Client: A glutamine stands out on one loop of this target, beside a patch rich in methionine and leucine. The target is a blue (type 1) copper domain-containing protein from Pseudomonadota, and the binder is a nanobody.

Target: MTRRSWVALAATLAMGLVGGQAQARPAVVKVSLWDRGAMSMAMLERGPMMGMEAGHMPNGPMGISVSTATVPAGDVTFNVTNDSTVMEHEMVVSPVKDERTPLPYNKAAQKVDEDAAGHLGEVAELAQGQKGSLTLSMKPGRYVLYCNIAGHYALGMWTLLTVK

Starting nanobody: QVQLQESGGGLVQAGGSLRLSCAASAAISSIFLVGWYRQAPGKERAAAAAALLGGGTLAADSVKGRFTISRDNAKNTVYLQMNSLKPEDTAVYYCAALLSVWDREKYWGQGTQVTVSS

Folding the sequences together gives this model.
Amino acid sequence: MTRRSWVALAATLAMGLVGGQAQARPAVVKVSLWDRGAMSMAMLERGPMMGMEAGHMPNGPMGISVSTATVPAGDVTFNVTNDSTVMEHEMVVSPVKDERTPLPYNKAAQKVDEDAAGHLGEVAELAQGQKGSLTLSMKPGRYVLYCNIAGHYALGMWTLLTVK
Amino acid sequence: QVQLQESGGGLVQAGGSLRLSCAASAAISSIFLVGWYRQAPGKERAAAAAALLGGGTLAADSVKGRFTISRDNAKNTVYLQMNSLKPEDTAVYYCAALLSVWDREKYWGQGTQVTVSS
């Protein structure tokens, strides 16, 4: 006749620390696309501002401001607002080979050659006050954020981002 | 090279409206900036409004809300709609074009007189 042995399973809870690597939250970069409206007419006569050192010029006719210029590698979310009251703007992301050299530029179209520069993603044209979002999986390196509406990159509408 | 031809100037009473036109000899879809400057008696020429390639318009504070600039690429023409005109808007109005952001000098039209009587 069958005997049922009660084996007390001491479940050693191996508390496997699911000490999995805590995934860092995706970095968030708030991005403002801006211009100076009527003052831009006088500033347009200063000539090209392409290939200038990091950041936008404080007194330039237009630019891109970021909440942080350095983020960890991995997923990076750009929350973009067009803060202009007068123009559409966009944000394109390209890698940087030499921070002091302008991106490959098509003078006839008055735009960056996005294919030659490397197009990693964009927030397409935003009307005044509109918002957009972009998430990229980014490797360590240097990157440029720029507006590729005709003429805007040349007027200094760009900024650098470091991913480490 | 681009040639610019203004039209639409004239005499108008204060509070009235005028529309200026600037016809370009080249496609304005390839011109970086087409704009309007004005020179009042005894004053230096000053920017009034501009239309940029790729969209966007600019206006000086003195005309903001009263003057509206627009492009018609199909007609190669830029318009300045001037509303709520004041005697201080009396000036010669010049169309100007900056072909590219690298250029230092603008091409200019001949000017058109706008006179606003009280």
């Amino acid at each position: 006749m069958t005997r049922r042995s009660w084996v007390a399973l001491a479940a050693t809870l191996a508390m496997g620390l699911v000490g999995g690597q805590a995934q860092a939250r995706p970095a968030v970069v708030k991005v403002s696309l801006w211009d100076r409206g009527a003052m831009s007419m006088a500033m347009l006569e200063r000539g090209p501002m392409m290939g200038m050192e990091a950041g936008h010029m404080p007194n330039g006719p237009m630019g891109i401001s970021v909440s942080t210029a350095t983020v960890p590698a991995g997923d990076v979310t750009f929350n973009v607002t067009n803060d202009s009251t007068v123009m559409e703007h966009e944000m394109v992301v390209s890698p940087v080979k030499d921070e002091r050299t302008p991106l490959p530029y098509n003078k006839a179209a008055q735009k960056v050659d996005e294919d030659a520069a490397g197009h990693l993603g964009e927030v397409a044209e935003l009307a005044q006050g509109q918002k957009g979002s972009l998430t990229l999986s980014m490797k360590p390196g240097r990157y440029v954020l720029y507006c590729n509406i005709a003429g805007h990159y040349a007027l200094g509408m760009w900024t650098l981002l470091t991913v480490k | 090279q681009v040639q610019l031809q203004e039209s639409g100037g004239g005499l108008v009473q204060a509070g009235g409206s005028l529309r200026l036109s600037c016809a370009a000899s080249a496609a304005i879809s390839s011109i970086f900036l087409v704009g309007w400057y004005r020179q009042a008696p005894g004053k230096e020429r000053a920017a009034a409004a501009a239309a940029l390639l790729g969209g966007g318009t600019l206006a000086a504070d003195s005309v903001k809300g009263r003057f509206t600039i627009s492009r018609d690429n199909a007609k190669n023409t830029v318009y300045l709609q001037m509303n709520s005109l004041k005697p201080e808007d009396t000036a010669v109005y010049y169309c100007a074009a900056l072909l590219s952001v690298w250029d230092r000098e603008k091409y200019w039209g001949q000017g058109t007189q706008v006179t606003v009587s009280s």

Consultant: That is target Gln110, which hydrogen-bonds to the backbone of binder Leu99. Numbering runs sequentially along each chain, with no antibody scheme. Every structure and outcome here is a computed prediction, not a measurement.

Client: The first mutant has L53I, L98K and K106A. In CDR2, Leu53 rests on target Ala150. In CDR3, Leu98 has no steady partner, and Lys106 forms a salt bridge with target Glu45. Does this improve binding?

Consultant: Yes, an improvement is predicted, and this becomes the baseline. The pose shifts. Ile53 touches target Gln110 as well as Ala150, Ala106 meets target Leu44, and Lys98 hydrogen-bonds to the target backbone at Leu44 and Arg46. Lysine suits the exposed carbonyls at a helix end, which may offset the lost salt bridge, though no substitution is isolated.

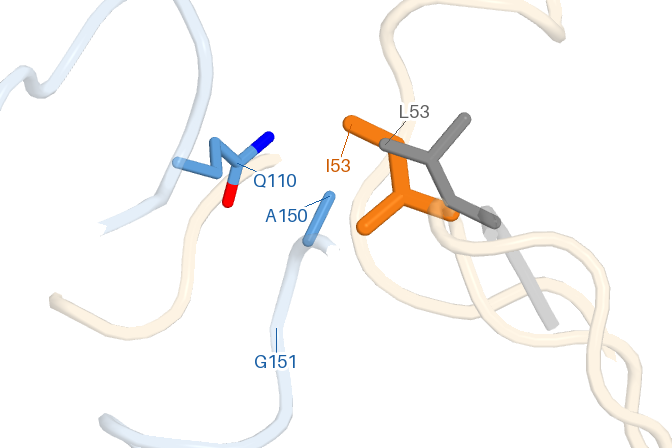
L53I near target Gln110, Ala150 and Gly151, with the old side chain gray, the new one orange and target residues blue. Each close-up shows one of several predicted models, with close polar atoms joined by dashes; the text counts only contacts that most of the models share.

Client: Take L52D, K98E and S100L. Leu52 in CDR2 lies against target Leu155, Lys98 has those backbone bonds, and Ser100 in CDR3 grazes target Gln110. Would these hurt binding?

Consultant: Yes, they are predicted to hurt badly, and no reliable pose emerges. Glutamate cannot donate lysine's hydrogen bonds, and aspartate puts charge against a greasy surface. Either could be responsible.

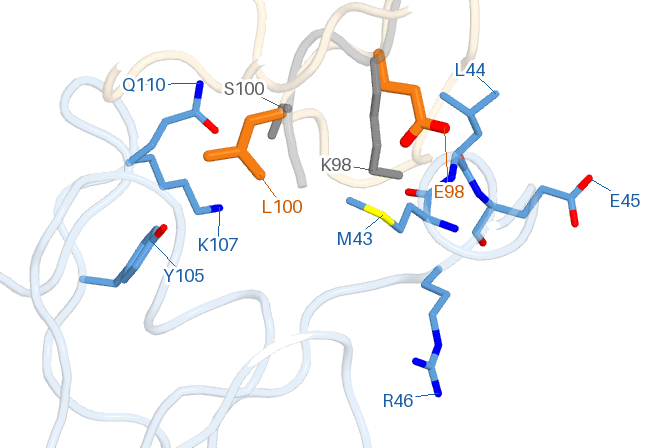
K98E and S100L overlaid on the baseline pose, near target Leu44, Glu45, Arg46 and Gln110.

Client: Consider L33W, S100N and W102F. Leu33 in CDR1 touches target Met43, Ser100 skims target Gln110, and Trp102 in CDR3 covers target Pro48, Met50, Tyr105 and Lys107. Is this a downgrade?

Consultant: No, a predicted upgrade, and all three carry forward. Trp33 lies on target Leu44 and hydrogen-bonds to its backbone. Asn100 meets target Gln110 and bonds to the backbone of Lys107, while Phe102 keeps tryptophan's partners. The added hydrogen bonds may outweigh some packing lost elsewhere.

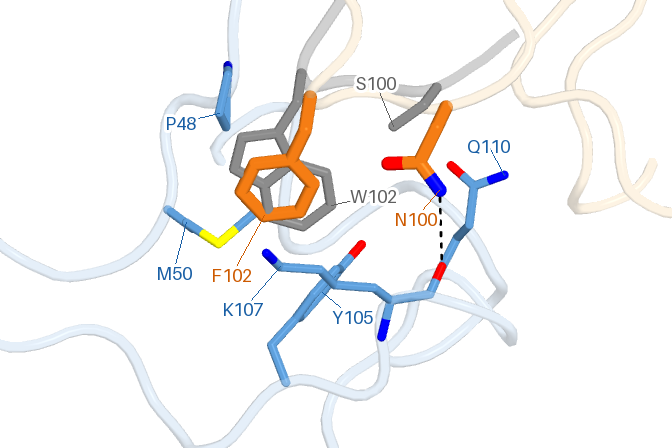
W102F and S100N near target Pro48, Met50, Tyr105, Lys107 and Gln110.

Client: What about F32W, I53V and N100Y? Phe32 in CDR1 sits on target Gln110, Gly151 and Leu155, Ile53 on Gln110 and Ala150, and Asn100 bonds to target Lys107. Is binding improved?

Consultant: No, a large regression is predicted, with no dependable pose. All three positions border target Gln110, so bulkier rings at 32 and 100 may crowd it while valine offers less contact.

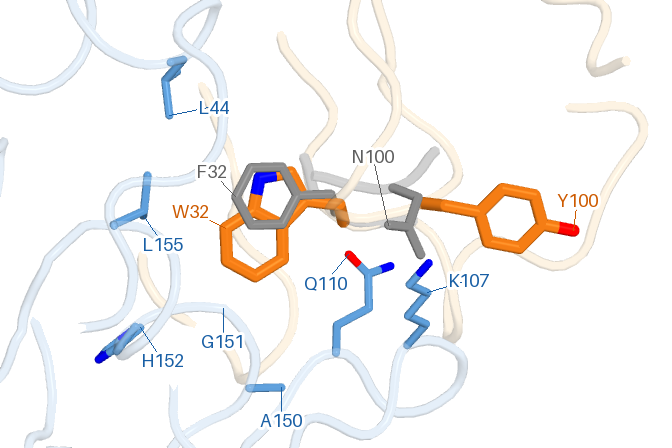
F32W and N100Y overlaid on the baseline pose, near target Lys107, Gln110, Gly151 and Leu155.

Client: Now I31Y, L58F and V101R. Ile31 in CDR1 brushes target Gln110, and Leu58 in CDR2 touches target Ser40 and Leu44. Val101 in CDR3 meets target Pro48 and Ala154, with a backbone bond to Gln110. Would these weaken the hold?

Consultant: Yes, severely, in the prediction. The binder finds no convincing placement. A long, charged arginine seems ill suited to valine's nonpolar spot, though the new rings could also interfere.

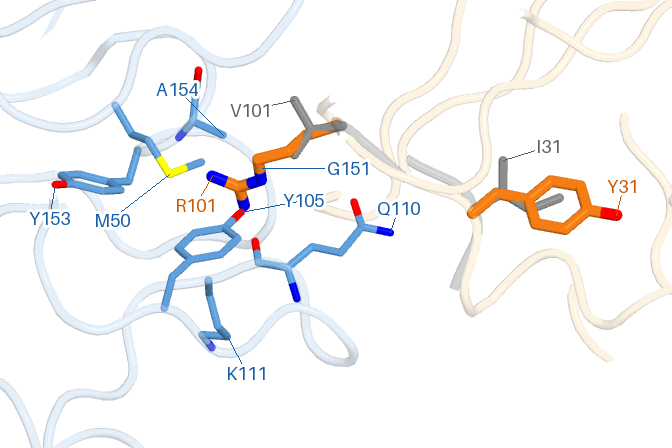
V101R and I31Y overlaid on the baseline pose, near target Tyr105, Gln110 and Ala154.

Client: Suppose we take L58V, L99F and N100S. Leu58 rests on target Ser40 and Leu44, Leu99's backbone bonds to target Gln110, and Asn100 bonds to target Lys107. Should that count as a downgrade?

Consultant: Yes, a steep predicted downgrade, without a trustworthy pose. Valine and serine are shorter than the residues they replace and may fall short of their partners. Phenylalanine's share is unclear.

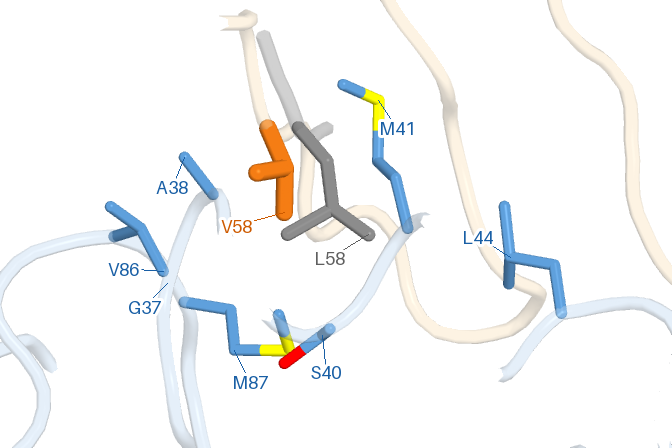
L58V overlaid on the baseline pose, near target Ser40, Met41 and Leu44.

Client: Here are A50I, L58S and N100R. Ala50 in CDR2 only grazes target Met41 and Leu44, Leu58 touches Ser40 and Leu44, and Asn100 sits by target Lys107 and Gln110. Do they improve binding?

Consultant: No, the prediction is far worse, and the binder docks differently. Ile50 and Ser58 land on target Met50, and Arg100 forms a salt bridge with target Glu99. Those contacts probably compensate poorly for leaving the earlier arrangement.

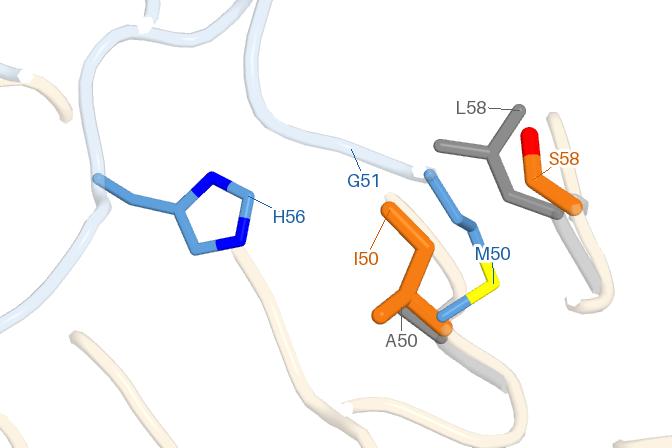
L58S and A50I, with the old binder overlaid on the new pose, near target Met50, Gly51 and His56.

Client: Try I53L, G56N and F102I. Ile53 contacts target Gln110 and Ala150, Gly56 in CDR2 skims target Met87, and Phe102 spans target Pro48, Met50, Tyr105 and Lys107. Would these hurt?

Consultant: Yes, they are predicted to hurt, plainly but not drastically. Leu53 loses target Ala150, as does the backbone of binder Gly54. Ile102 loses target Pro48 and Met50, and Asn56 adds little. A ring probably covers that patch better than isoleucine does.

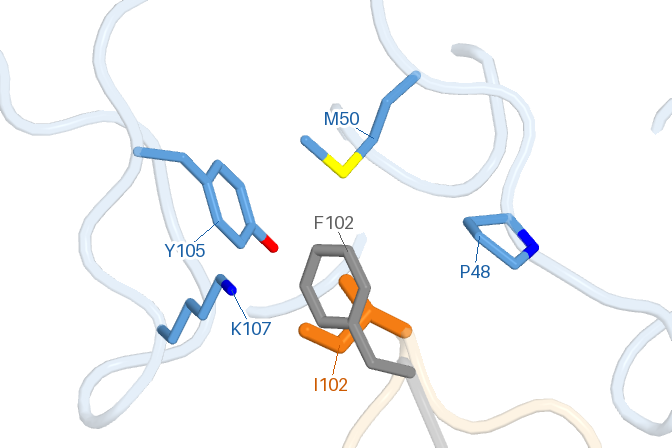
F102I near target Pro48, Met50, Tyr105 and Lys107.

Client: Then W33L, I53R and G54S. Trp33 packs against and bonds to target Leu44, Ile53 meets target Gln110 and Ala150, and Gly54 in CDR2 bonds backbone to backbone with Ala150. Is this a step down?

Consultant: Yes, a large one is predicted, and no pose is credible. Leucine served at 33 in earlier designs, so suspicion falls more on CDR2, where arginine adds bulk and charge and serine may disturb the backbone's close approach.

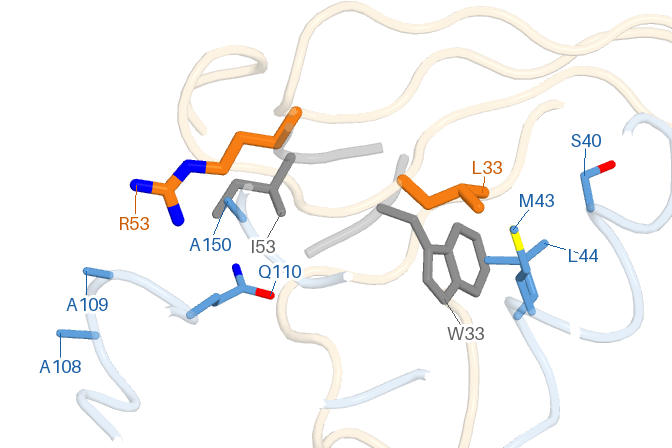
I53R and W33L near target Leu44, Gln110 and Ala150.

Client: How about F32M, L99S and N100F? All three current residues contact target Gln110, with Phe32 also on Gly151 and Leu155, and Asn100 bonded to Lys107. Is that an improvement?

Consultant: No, a major predicted regression, with the docking unresolved. Phenylalanine cannot make asparagine's side-chain hydrogen bonds, but changing several neighbours of target Gln110 together obscures the cause.

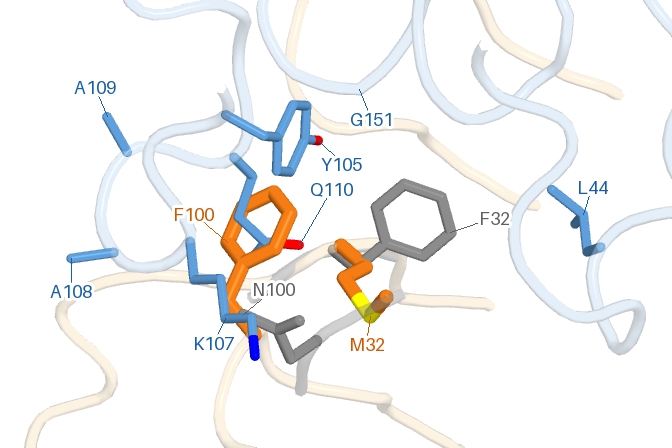
F32M and N100F overlaid on the baseline pose, near target Lys107, Gln110 and Gly151.

Client: Take L52V, I53M and L99W. Leu52 lightly touches target Leu44 and Met62, Ile53 lies on Gln110 and Ala150, and Leu99's backbone bonds to Gln110. Would binding suffer?

Consultant: Yes, it is predicted to suffer greatly. Val52 meets target Leu44, Met53 keeps Ala150 and gains a backbone bond to His152, and Trp99 retains the Gln110 bond. However, binder Ser30, Phe32 and Met53 all lack their former positions' contact with target Gln110, and Gly54 loses Ala150. A loosened grip on the glutamine may be the cost.

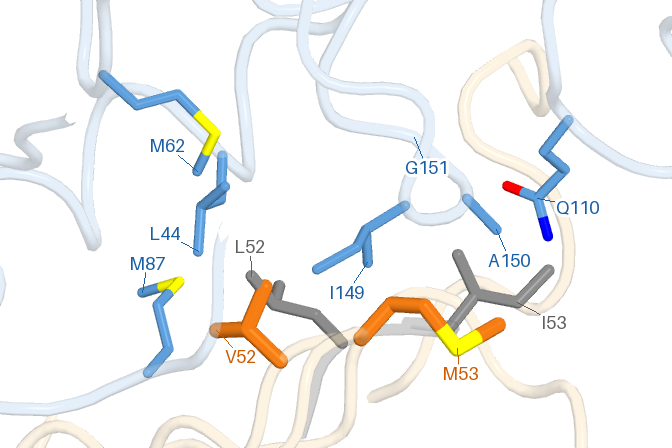
I53M and L52V near target Leu44, Met62, Gln110 and Ala150.

Client: Consider F32L, V101L and F102M. Phe32 touches target Gln110, Gly151 and Leu155. Val101 meets target Pro48, Ala154 and Gln110, and Phe102 covers Pro48, Met50, Tyr105 and Lys107. Is this a downgrade?

Consultant: Yes, a large predicted downgrade. Leu32 keeps its partners, but Leu101 moves to target Met49, Tyr105 and Ala154 and drops the Gln110 bond. Met102 merely brushes target Lys107, and binder Asn100 loses its bond there. The trouble probably lies in CDR3, again missing its ring at 102.

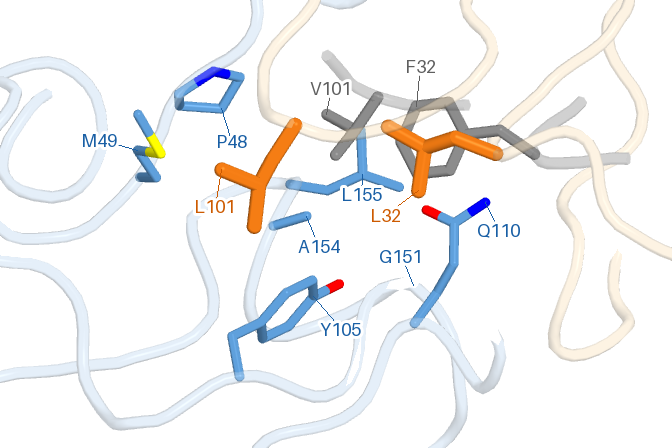
V101L and F32L near target Met49, Tyr105, Gln110, Ala154 and Leu155.

Client: Now F32S, A50H and L52D. Phe32 rests on target Gln110, Gly151 and Leu155, Ala50 skims target Met41 and Leu44, and Leu52 grazes Leu44 and Met62. Is binding better?

Consultant: No, it is predicted to be much worse, with no settled pose. Each substitution puts a polar group against a largely hydrophobic surface, where shedding water is likely to be costly.

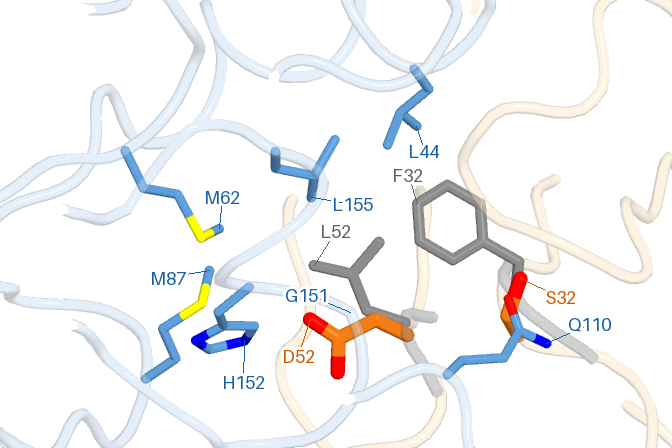
F32S and L52D overlaid on the baseline pose, near target Leu44, Met62, Gly151 and Leu155.

Client: What of G54H, L58I and K98F? Gly54 bonds to the backbone of target Ala150, Leu58 touches Ser40 and Leu44, and Lys98 bonds to the backbone of Arg46. Would these hurt?

Consultant: Yes, heavy damage is predicted, and the placement is unreliable. Phenylalanine removes lysine's hydrogen-bond donor, and histidine may not fit where glycine does. Isoleucine's effect cannot be separated out.

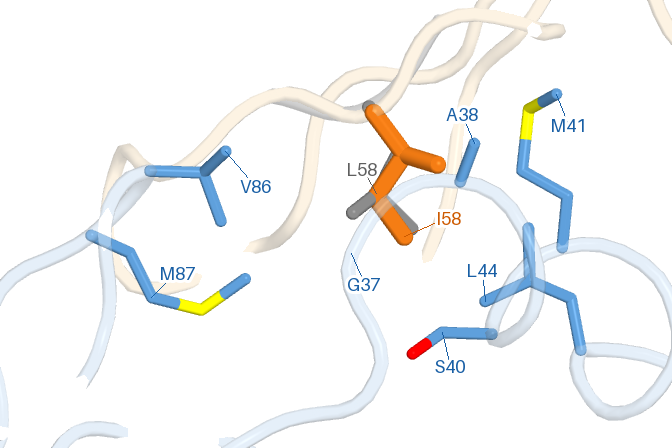
L58I overlaid on the baseline pose, near target Ser40, Met41 and Leu44.

Client: Take F32L, A50L and L99D. Phe32 lies on target Gln110, Gly151 and Leu155, Ala50 hardly reaches Met41 and Leu44, and Leu99's backbone bonds to Gln110. Is this a downgrade?

Consultant: No, a predicted upgrade, and it becomes the baseline. Leu32 adds target Ala154, Leu50 reaches target Met39, and Asp99 keeps the backbone bond. Binder Leu58 gains target Asp35 and Met87, although Lys98 and Asn100 lose their bonds to target Arg46 and Lys107. Broader hydrophobic packing may explain the gain, but the contacts show no particular benefit from aspartate. F32L also appears in a much poorer mutant, so its companions evidently matter.

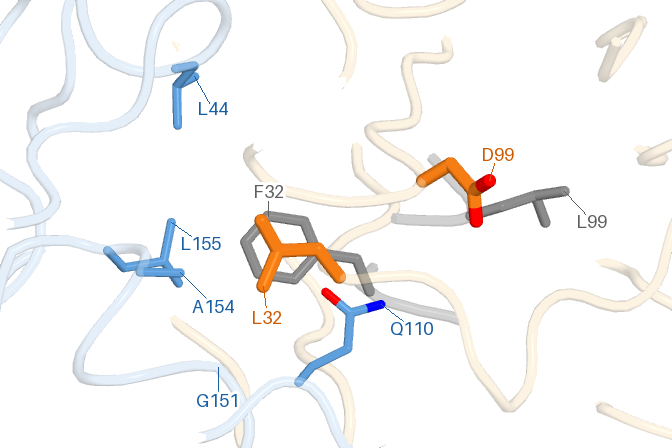
F32L and L99D near target Gln110, Gly151, Ala154 and Leu155.

Client: Which design comes out best overall?

Consultant: That one, carrying F32L, L33W, A50L, L53I, L98K, L99D, S100N, W102F and K106A. It is predicted to bind far better than the start, with a confidently modelled interface.

Its sequence: QVQLQESGGGLVQAGGSLRLSCAASAAISSILWVGWYRQAPGKERAAAALALIGGGTLAADSVKGRFTISRDNAKNTVYLQMNSLKPEDTAVYYCAAKDNVFDREAYWGQGTQVTVSS

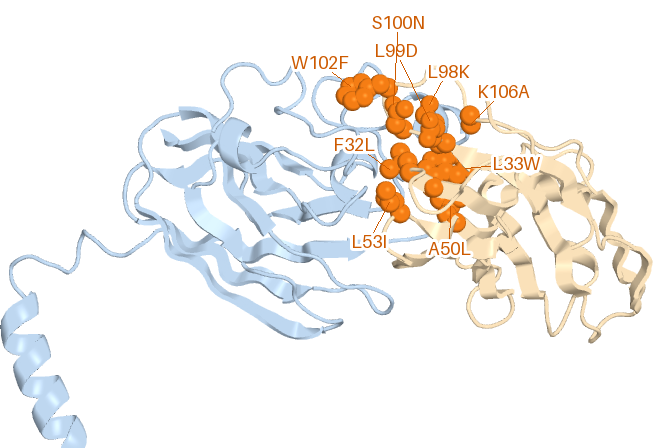
The whole final complex, with the target pale blue, the binder pale orange and side chains that differ from the start as orange spheres.

Client: So what does this target want from a binder?

Consultant: The predictions favor surrounding target Gln110, with backbone hydrogen bonds from binder positions 30 and 99 and packing from Leu32 and Ile53. They favor hydrophobic cover nearby: Trp33 on target Leu44, leucines at 50, 52 and 58 against target Met39, Met87 and Leu155, and Val101 and an aromatic at 102 by target Tyr105. Binder framework residues Tyr37, Arg45 and Trp108 close around target Met41. Lys98 supplies a donor for the target backbone around Glu45, Asn100 a compact polar group beside target Lys107, and Gly54 room for a close approach.

They disfavor charge at 52, 53 or 101, bulky residues at 100, losing the ring at 102, and replacing Gly54, Leu58 or Lys98. Because substitutions always come in groups, these are patterns across mutants, and no single one is established as the cause.